User: The target is a VapC family toxin from a type II toxin-antitoxin system of Alphaproteobacteria.

Target sequence: MSIAVLDSSAFLALVYGETGGEIVAERCRNGLMSTVNYSEVLTKQVERSQLGGAVTRYAKFLEIAIVDFDRELAEATAQLRRITRDRGLSFGDRACLALAIREKGYVLTADQAWKGLDVGCDIEMIR

Starting nanobody, numbered sequentially along its chain: QVQLQESGGGLVQPGGSLRLSCAASGTILGIKPTGWYRQAPGKERELVASILSKSKKMYAESVEGRFTISRDNVKNTLYLQMNSLKPEDTAMYYCRDGPRDSWGQGTQVTVSS

Backbone model:
């Protein structure tokens, strides 16, 4: 059974109620998120205090595991640069991919730059 | 200009009930408020309840079992049924349309003996 790994755009779609956020809510119970991506989404909560703690509340409700970005993931993230460079995936995007590959999971994303990307895991677009 | 308008607040005794409503003002298409927030004096605003999908609703631990969020999709109105009210539920209650980051004016709920 394949584990969902969320990039920042997918989780933010849930937080903001954007199109596709309902797919995240339905599919990502017990999913994973790298501490790198978690920091990115928490930054939005810090910048917008009126979000009322939505990031941390939704992560807790969905029982999303926040996985530390360790040395192994750092090395894998660097290696992914070669095959993702032409798509412009950020460091955080590659950290998400590295986690998904390690855990034999799949990525949920709202970012069209990921569409059709041939890497070591399945990628599902939420919109 | 889009404005959300909350109503249904008031003064109640502990153990009482209130039902809050949130509707968009004017002829506004595509606005779908999905979350209720509250802010007590001197506190930060907090998310109280949210509709995440057709099958999933989220509640803050402090209100779970006592509050129920729902939406009438025809009227595009968001509701919060508040039962077994406690003094710590006293706050200004707001609804929000997340994609537009649009807030209502708020409705005051006061729970006192």

Reply: All structures and outcomes here come from a model that predicts and scores the interface, and none is confirmed by experiment.

User: What does S55H/P99L do as a first step?

Reply: It ranks worse than the starting design, which remains the reference. Binder S55 in CDR2 hydrogen-bonds to target E26, while P99 in CDR3 only grazes target Y16, G17 and E18. The variant has no reliable pose, so losing the serine's bond is just one possible cause.

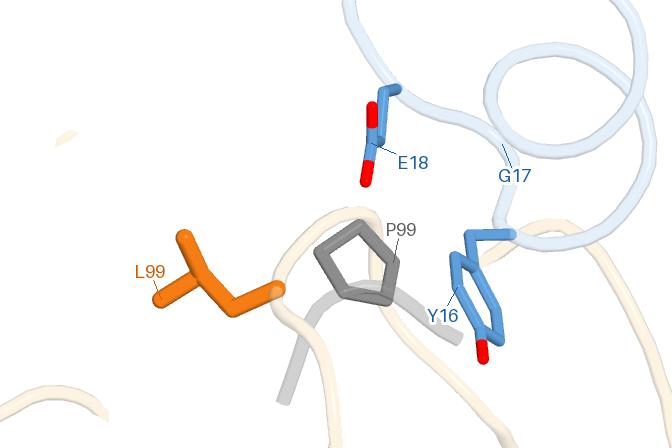
P99L beside target Y16, G17 and E18, with the old side chain gray, the new one orange and target residues blue. Only one of the repeated predictions is pictured each time, with dashes for its possible hydrogen bonds; some don't hold up in repeat predictions, and the text doesn't count them.

User: What about the charge reversal R96D?

Reply: It scores about level with the reference and is not kept. Binder R96 in CDR3 sits near target R48, another positive charge. Aspartate removes that pairing but finds no stable contact, and the binder docks differently.

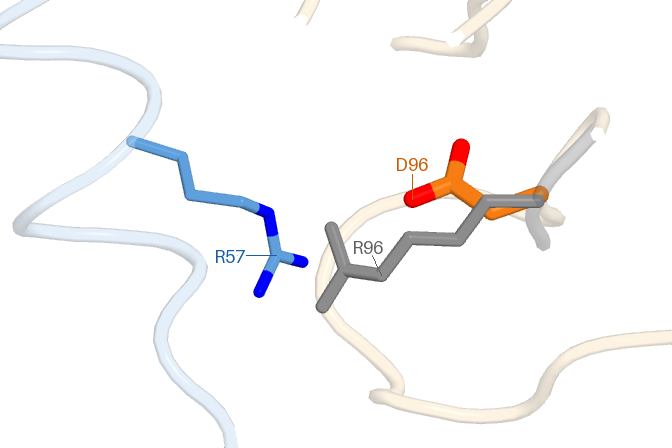
R96D with target R57, the old binder overlaid on the new pose.

User: How does M58F fare?

Reply: It ranks far better and becomes the reference. Both side chains at this CDR2 position lie against target R57, Y58 and F61, but a rigid ring probably fits that aromatic patch more closely than flexible methionine. Nearby, the binder's S55 backbone gains a hydrogen bond to target E26, and binder K56 trades packing on E26 for a bond to the target's A25 backbone.

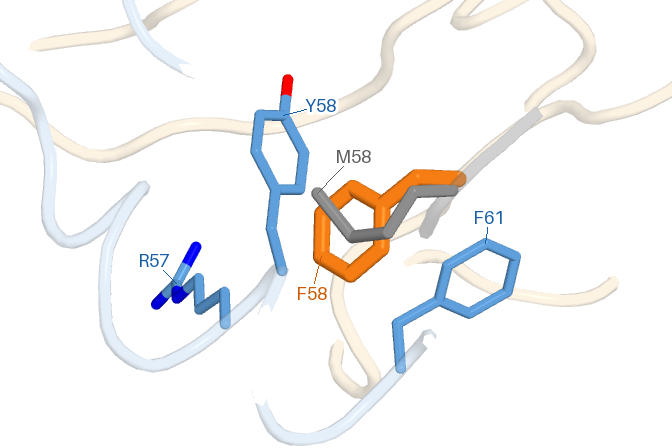
M58F with target R57, Y58 and F61.

User: And K32Y/P33G, in CDR1?

Reply: The pair scores above the reference and is carried forward. Neither old residue holds a steady contact. Now Y32 rests on target E22, and G33 skims target G17. Binder K56 also gains packing on target F61, and R96 bonds to the target's Y16 backbone. Tyrosine's broad surface or glycine's flexibility could be responsible, but this step cannot separate them.

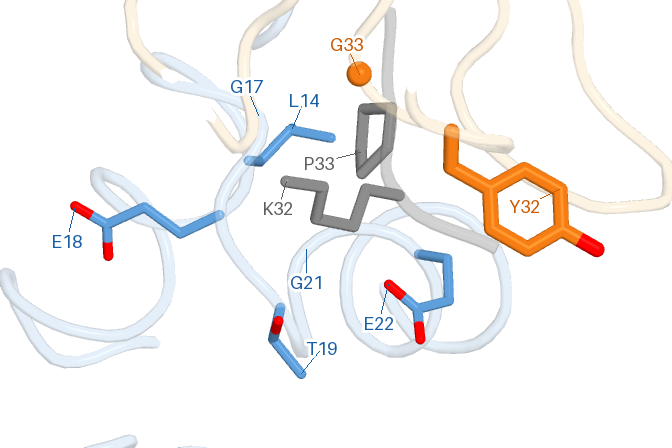
K32Y/P33G with target L14, G17, E18, T19, G21 and E22.

User: What happens with L52S/F58W?

Reply: It ranks far worse. In the reference, CDR2 residue L52 nestles against target L14, Y58 and F61, sharing the last two with binder F58. The variant cannot be placed with confidence. Serine may give up needed hydrophobic packing, or tryptophan may overfill its site.

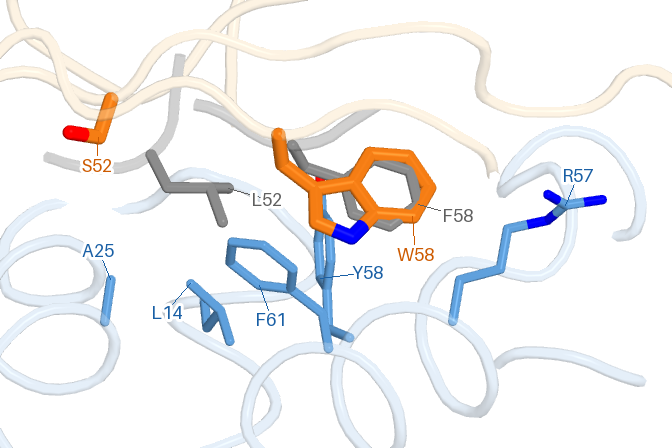
L52S/F58W overlaid on the earlier pose, with target L14, A25, R57, Y58 and F61.

User: How about S50V/R96M?

Reply: This scores far below the reference. Binder S50 in CDR2 hydrogen-bonds to target Y58, and R96 to the target's Y16 backbone. Neither new side chain can donate such a bond, which may explain the drop, though there is no dependable pose to check.

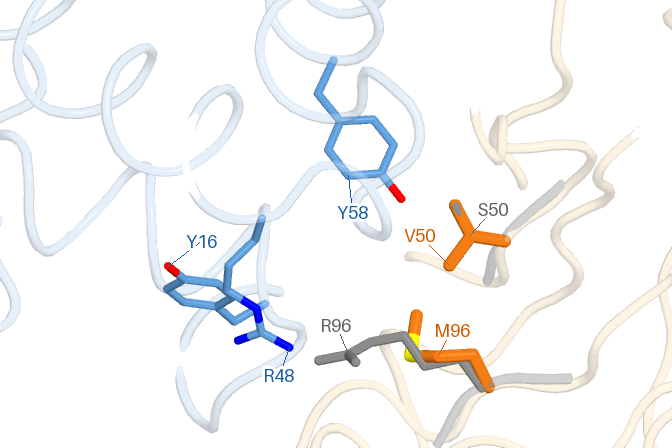
S50V/R96M overlaid on the earlier pose, with target Y16, R48 and Y58.

User: Where does G33S/D101W land?

Reply: Below the reference. S33 bonds to the target's L14 backbone and meets G17, while W101 in CDR3 lies against target Y16 and L51. However, the salt bridge from binder D101 to target R48 disappears, as does R96's bond to target Y16. The new contacts apparently do not repay those losses.

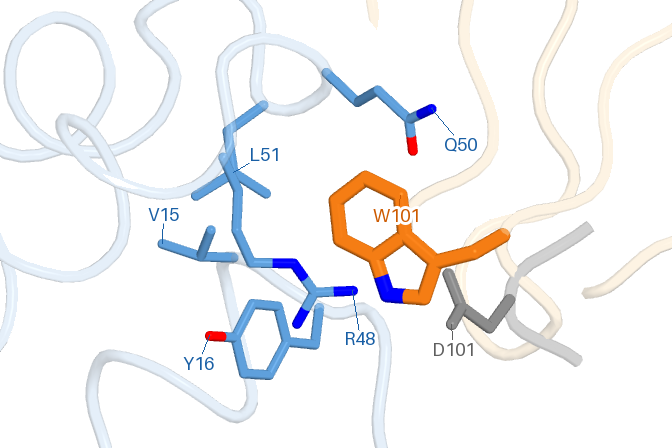
D101W with target V15, Y16, R48, Q50 and L51.

User: What does T34V/K56I do?

Reply: It ranks better and is the new reference. Binder position 34 in CDR1 has no steady target contact before or after. In CDR2, I56 gives up lysine's bond to the target's A25 backbone and its contact with L62, and packs against A25, E26 and F61. Binder R96 and W103 also pick up target L51. A compact hydrophobe plausibly suits A25 and F61, though V34 could contribute indirectly.

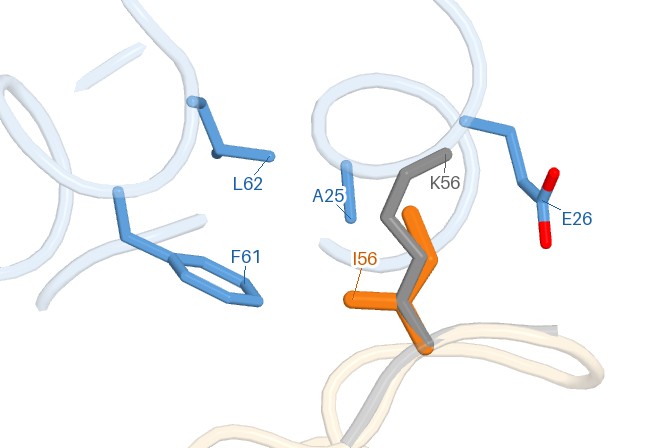
K56I with target A25, E26, F61 and L62.

User: And L52E/S53R?

Reply: That ranks far worse. Binder L52 covers target L14 and Y58, while S53 sits against target E22 and E26 and hydrogen-bonds to the latter. No trustworthy pose emerges. Glutamate would put a charge on a hydrophobic patch, and arginine may be too long despite its acidic neighbours.

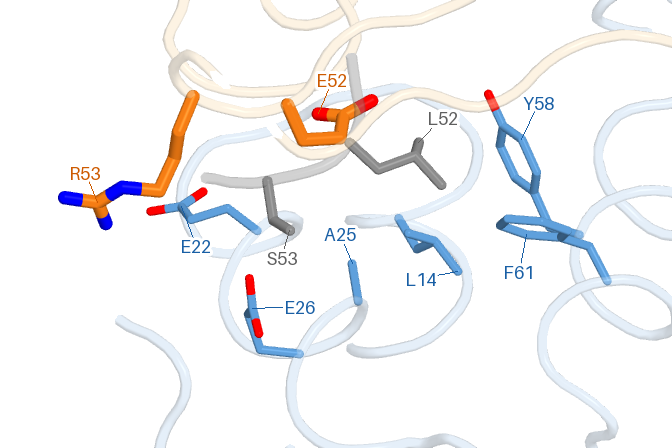
L52E/S53R overlaid on the earlier pose, with target L14, E22, E26 and Y58.

User: How does S53K/I56F compare?

Reply: It scores far below the reference. The mutations replace the serine bonded to target E26 and the isoleucine against target A25, E26 and F61. Both new residues are larger, so crowding is plausible, but the variant's placement is too uncertain to tell.

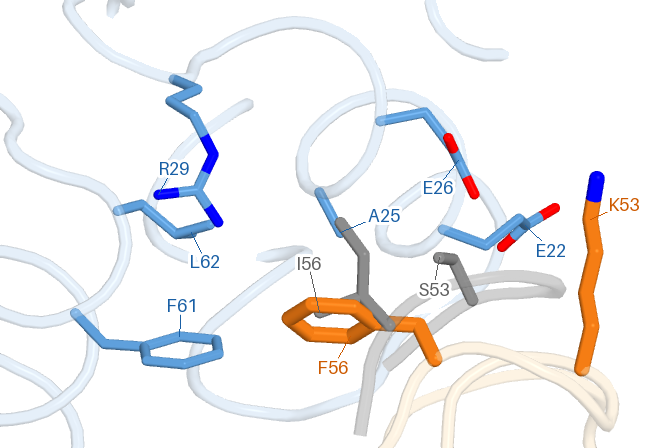
S53K/I56F overlaid on the earlier pose, with target E22, A25, E26 and F61.

User: What about K57E/R96W?

Reply: It ranks worse. Binder position 57 in CDR2 only brushes target F61 either way. W96 packs against target Y16 and L51 but lacks arginine's bond to the Y16 backbone. Although binder P99 gains contact with target G17, binder L47 and S55 lose their backbone bonds to target G52 and E26, respectively. Those losses may outweigh removing the like charge near target R48.

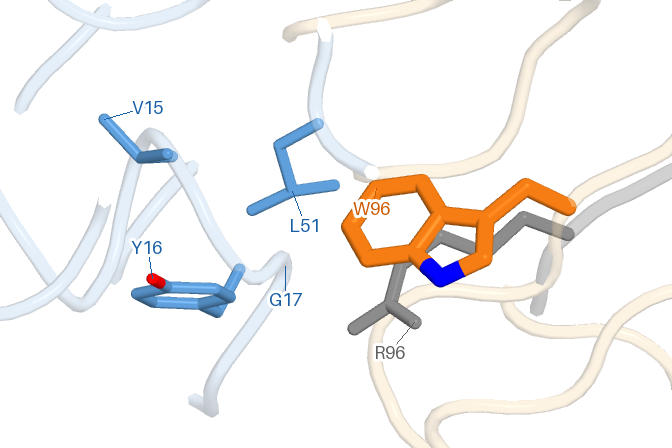
R96W with target V15, Y16, G17 and L51.

User: What comes of L52W/K54H?

Reply: The pair scores far below the reference. Binder K54 in CDR2 hardly reaches target E26, whereas L52 presses on target L14 and Y58. Tryptophan's bulk is therefore the likelier cause, but two mutations and no reliable pose leave that unproven.

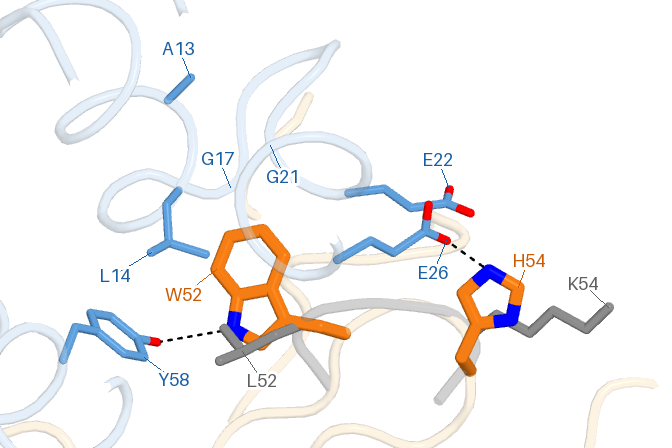
L52W/K54H with target L14, E22, E26 and Y58.

User: And K54R/K57R?

Reply: It ranks about the same, so the reference stands. Both positions stay positive and at the fringe, with binder R54 grazing target E26 and binder R57 grazing target F61. The S55 backbone bond to target E26 is lost at no evident cost.

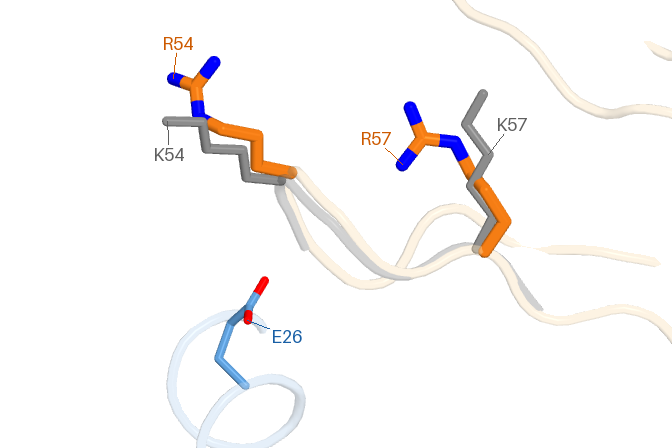
K54R/K57R with target E26.

User: What does G33R do alone?

Reply: It ranks far worse. Binder G33 just touches target G17, and with arginine there the model finds no convincing pose. The site probably lacks room for a long charged side chain, or the loop may rely on glycine's flexibility.

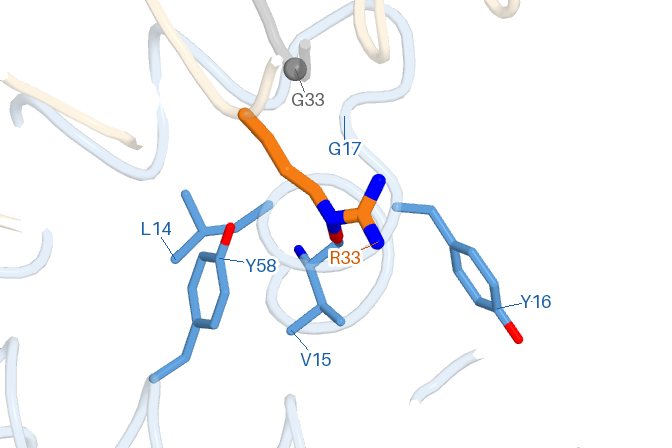
G33R with target L14, V15, Y16, G17 and Y58.

User: How does I56T/F58N fare?

Reply: It scores far below the reference. Binder I56 and F58 together cover a surface that includes target A25, Y58 and F61. Smaller, polar side chains would probably cover it poorly, although the variant's contacts cannot be read with confidence.

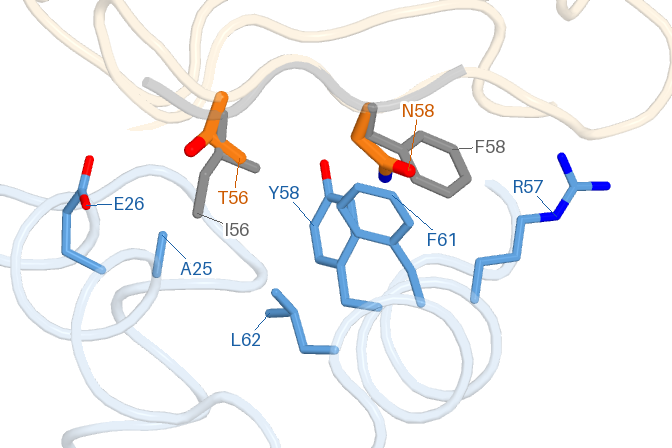
I56T/F58N overlaid on the earlier pose, with target A25, E26, R57, Y58 and F61.

User: What about Y32R?

Reply: This step ranks far worse. Like tyrosine, arginine lies against target E22, and it adds packing on target G17 and hydrogen bonds to T19 and the E18 backbone. Binder P99 and W103 gain contacts too. Meanwhile, binder L47 loses packing on target G52, S55 its backbone bond to target E26, and R96 its bond to target Y16. This mixed exchange does not clearly explain so large a drop.

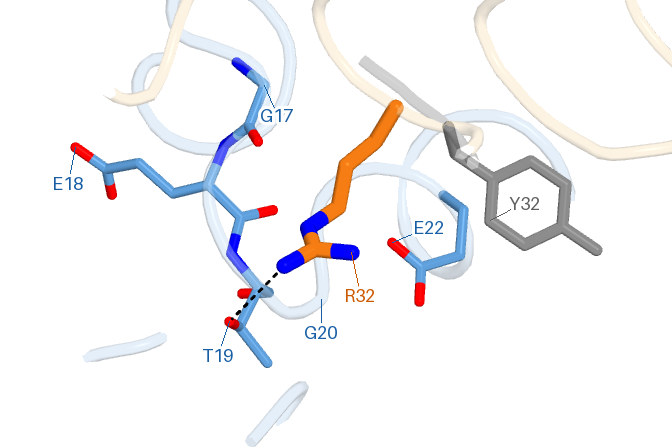
Y32R with target G17, E18, T19, G20 and E22.

User: Where does F58I/G98I score?

Reply: Far below the reference. Binder F58 lies on target R57, Y58 and F61, while G98 in CDR3 skims target Y16 and G17. Isoleucine may be a poor substitute for the ring, or it may constrain the loop at 98. An uncertain pose leaves both possibilities open.

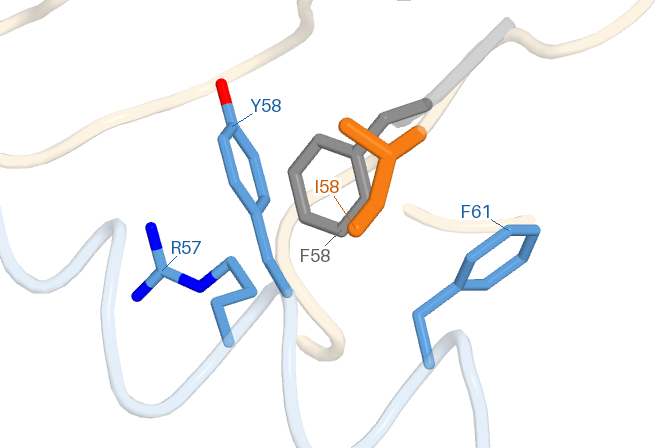
F58I with target R57, Y58 and F61.

User: And L52I/D101S?

Reply: It ranks far worse. I52 retains target L14 and Y58 and adds A25, but S101 loses the salt bridge to target R48 and finds no replacement. Binder R96 loses its bond to target Y16, and packing shifts at binder Y37, L47 and P99. The missing bridge is a plausible cause, though isoleucine's different branching may also matter.

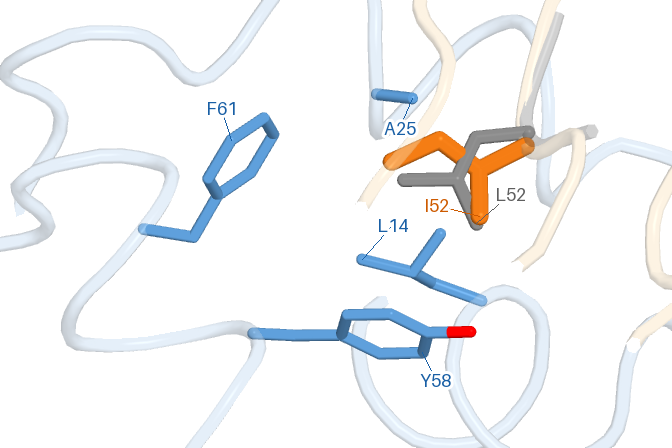
L52I with target L14, A25, Y58 and F61.

User: Which design is best overall?

Reply: The one carrying K32Y/P33G/T34V/K56I/M58F, which ranks far better than the start and has a confidently predicted interface.

Its sequence: QVQLQESGGGLVQPGGSLRLSCAASGTILGIYGVGWYRQAPGKERELVASILSKSIKFYAESVEGRFTISRDNVKNTLYLQMNSLKPEDTAMYYCRDGPRDSWGQGTQVTVSS

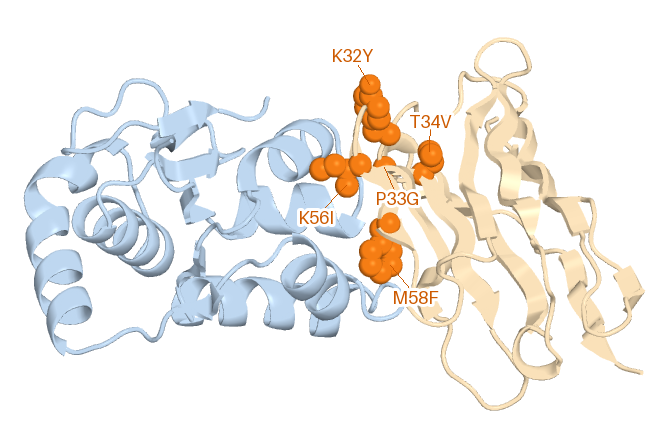
The final complex, with the target pale blue, the binder pale orange and side chains that differ from the start as orange spheres.

User: What does this target want from a binder?

Reply: The predictions favor well-fitted hydrophobic side chains from CDR2 over target L14, A25, Y58 and F61. Phenylalanine at binder position 58 has the clearest support, since it gives a large gain alone. Leucine at 52 and isoleucine at 56 accompany it, though their evidence comes from paired mutations. In CDR1, the preference is for tyrosine at 32, against target E22, and glycine at 33.

Around that patch, the favored design has small hydrogen-bonding residues: binder S50 for target Y58, and S53 and S55 for target E26. In CDR3, it keeps acidic D101 against target R48, and R96 bonded to the target's Y16 backbone. The binder's framework adds contacts that no step tests: E46 and E61 form salt bridges with target R57 and K60, L47 bonds to the target's G52 backbone, and Y37 and W103 meet target L51.

The predictions disfavor arginine at binder 32 or 33, along with variants that replace L52 or F58, put long basic residues at 53, or give up the D101 salt bridge. Extra contacts or matching charges alone do not ensure a better rank.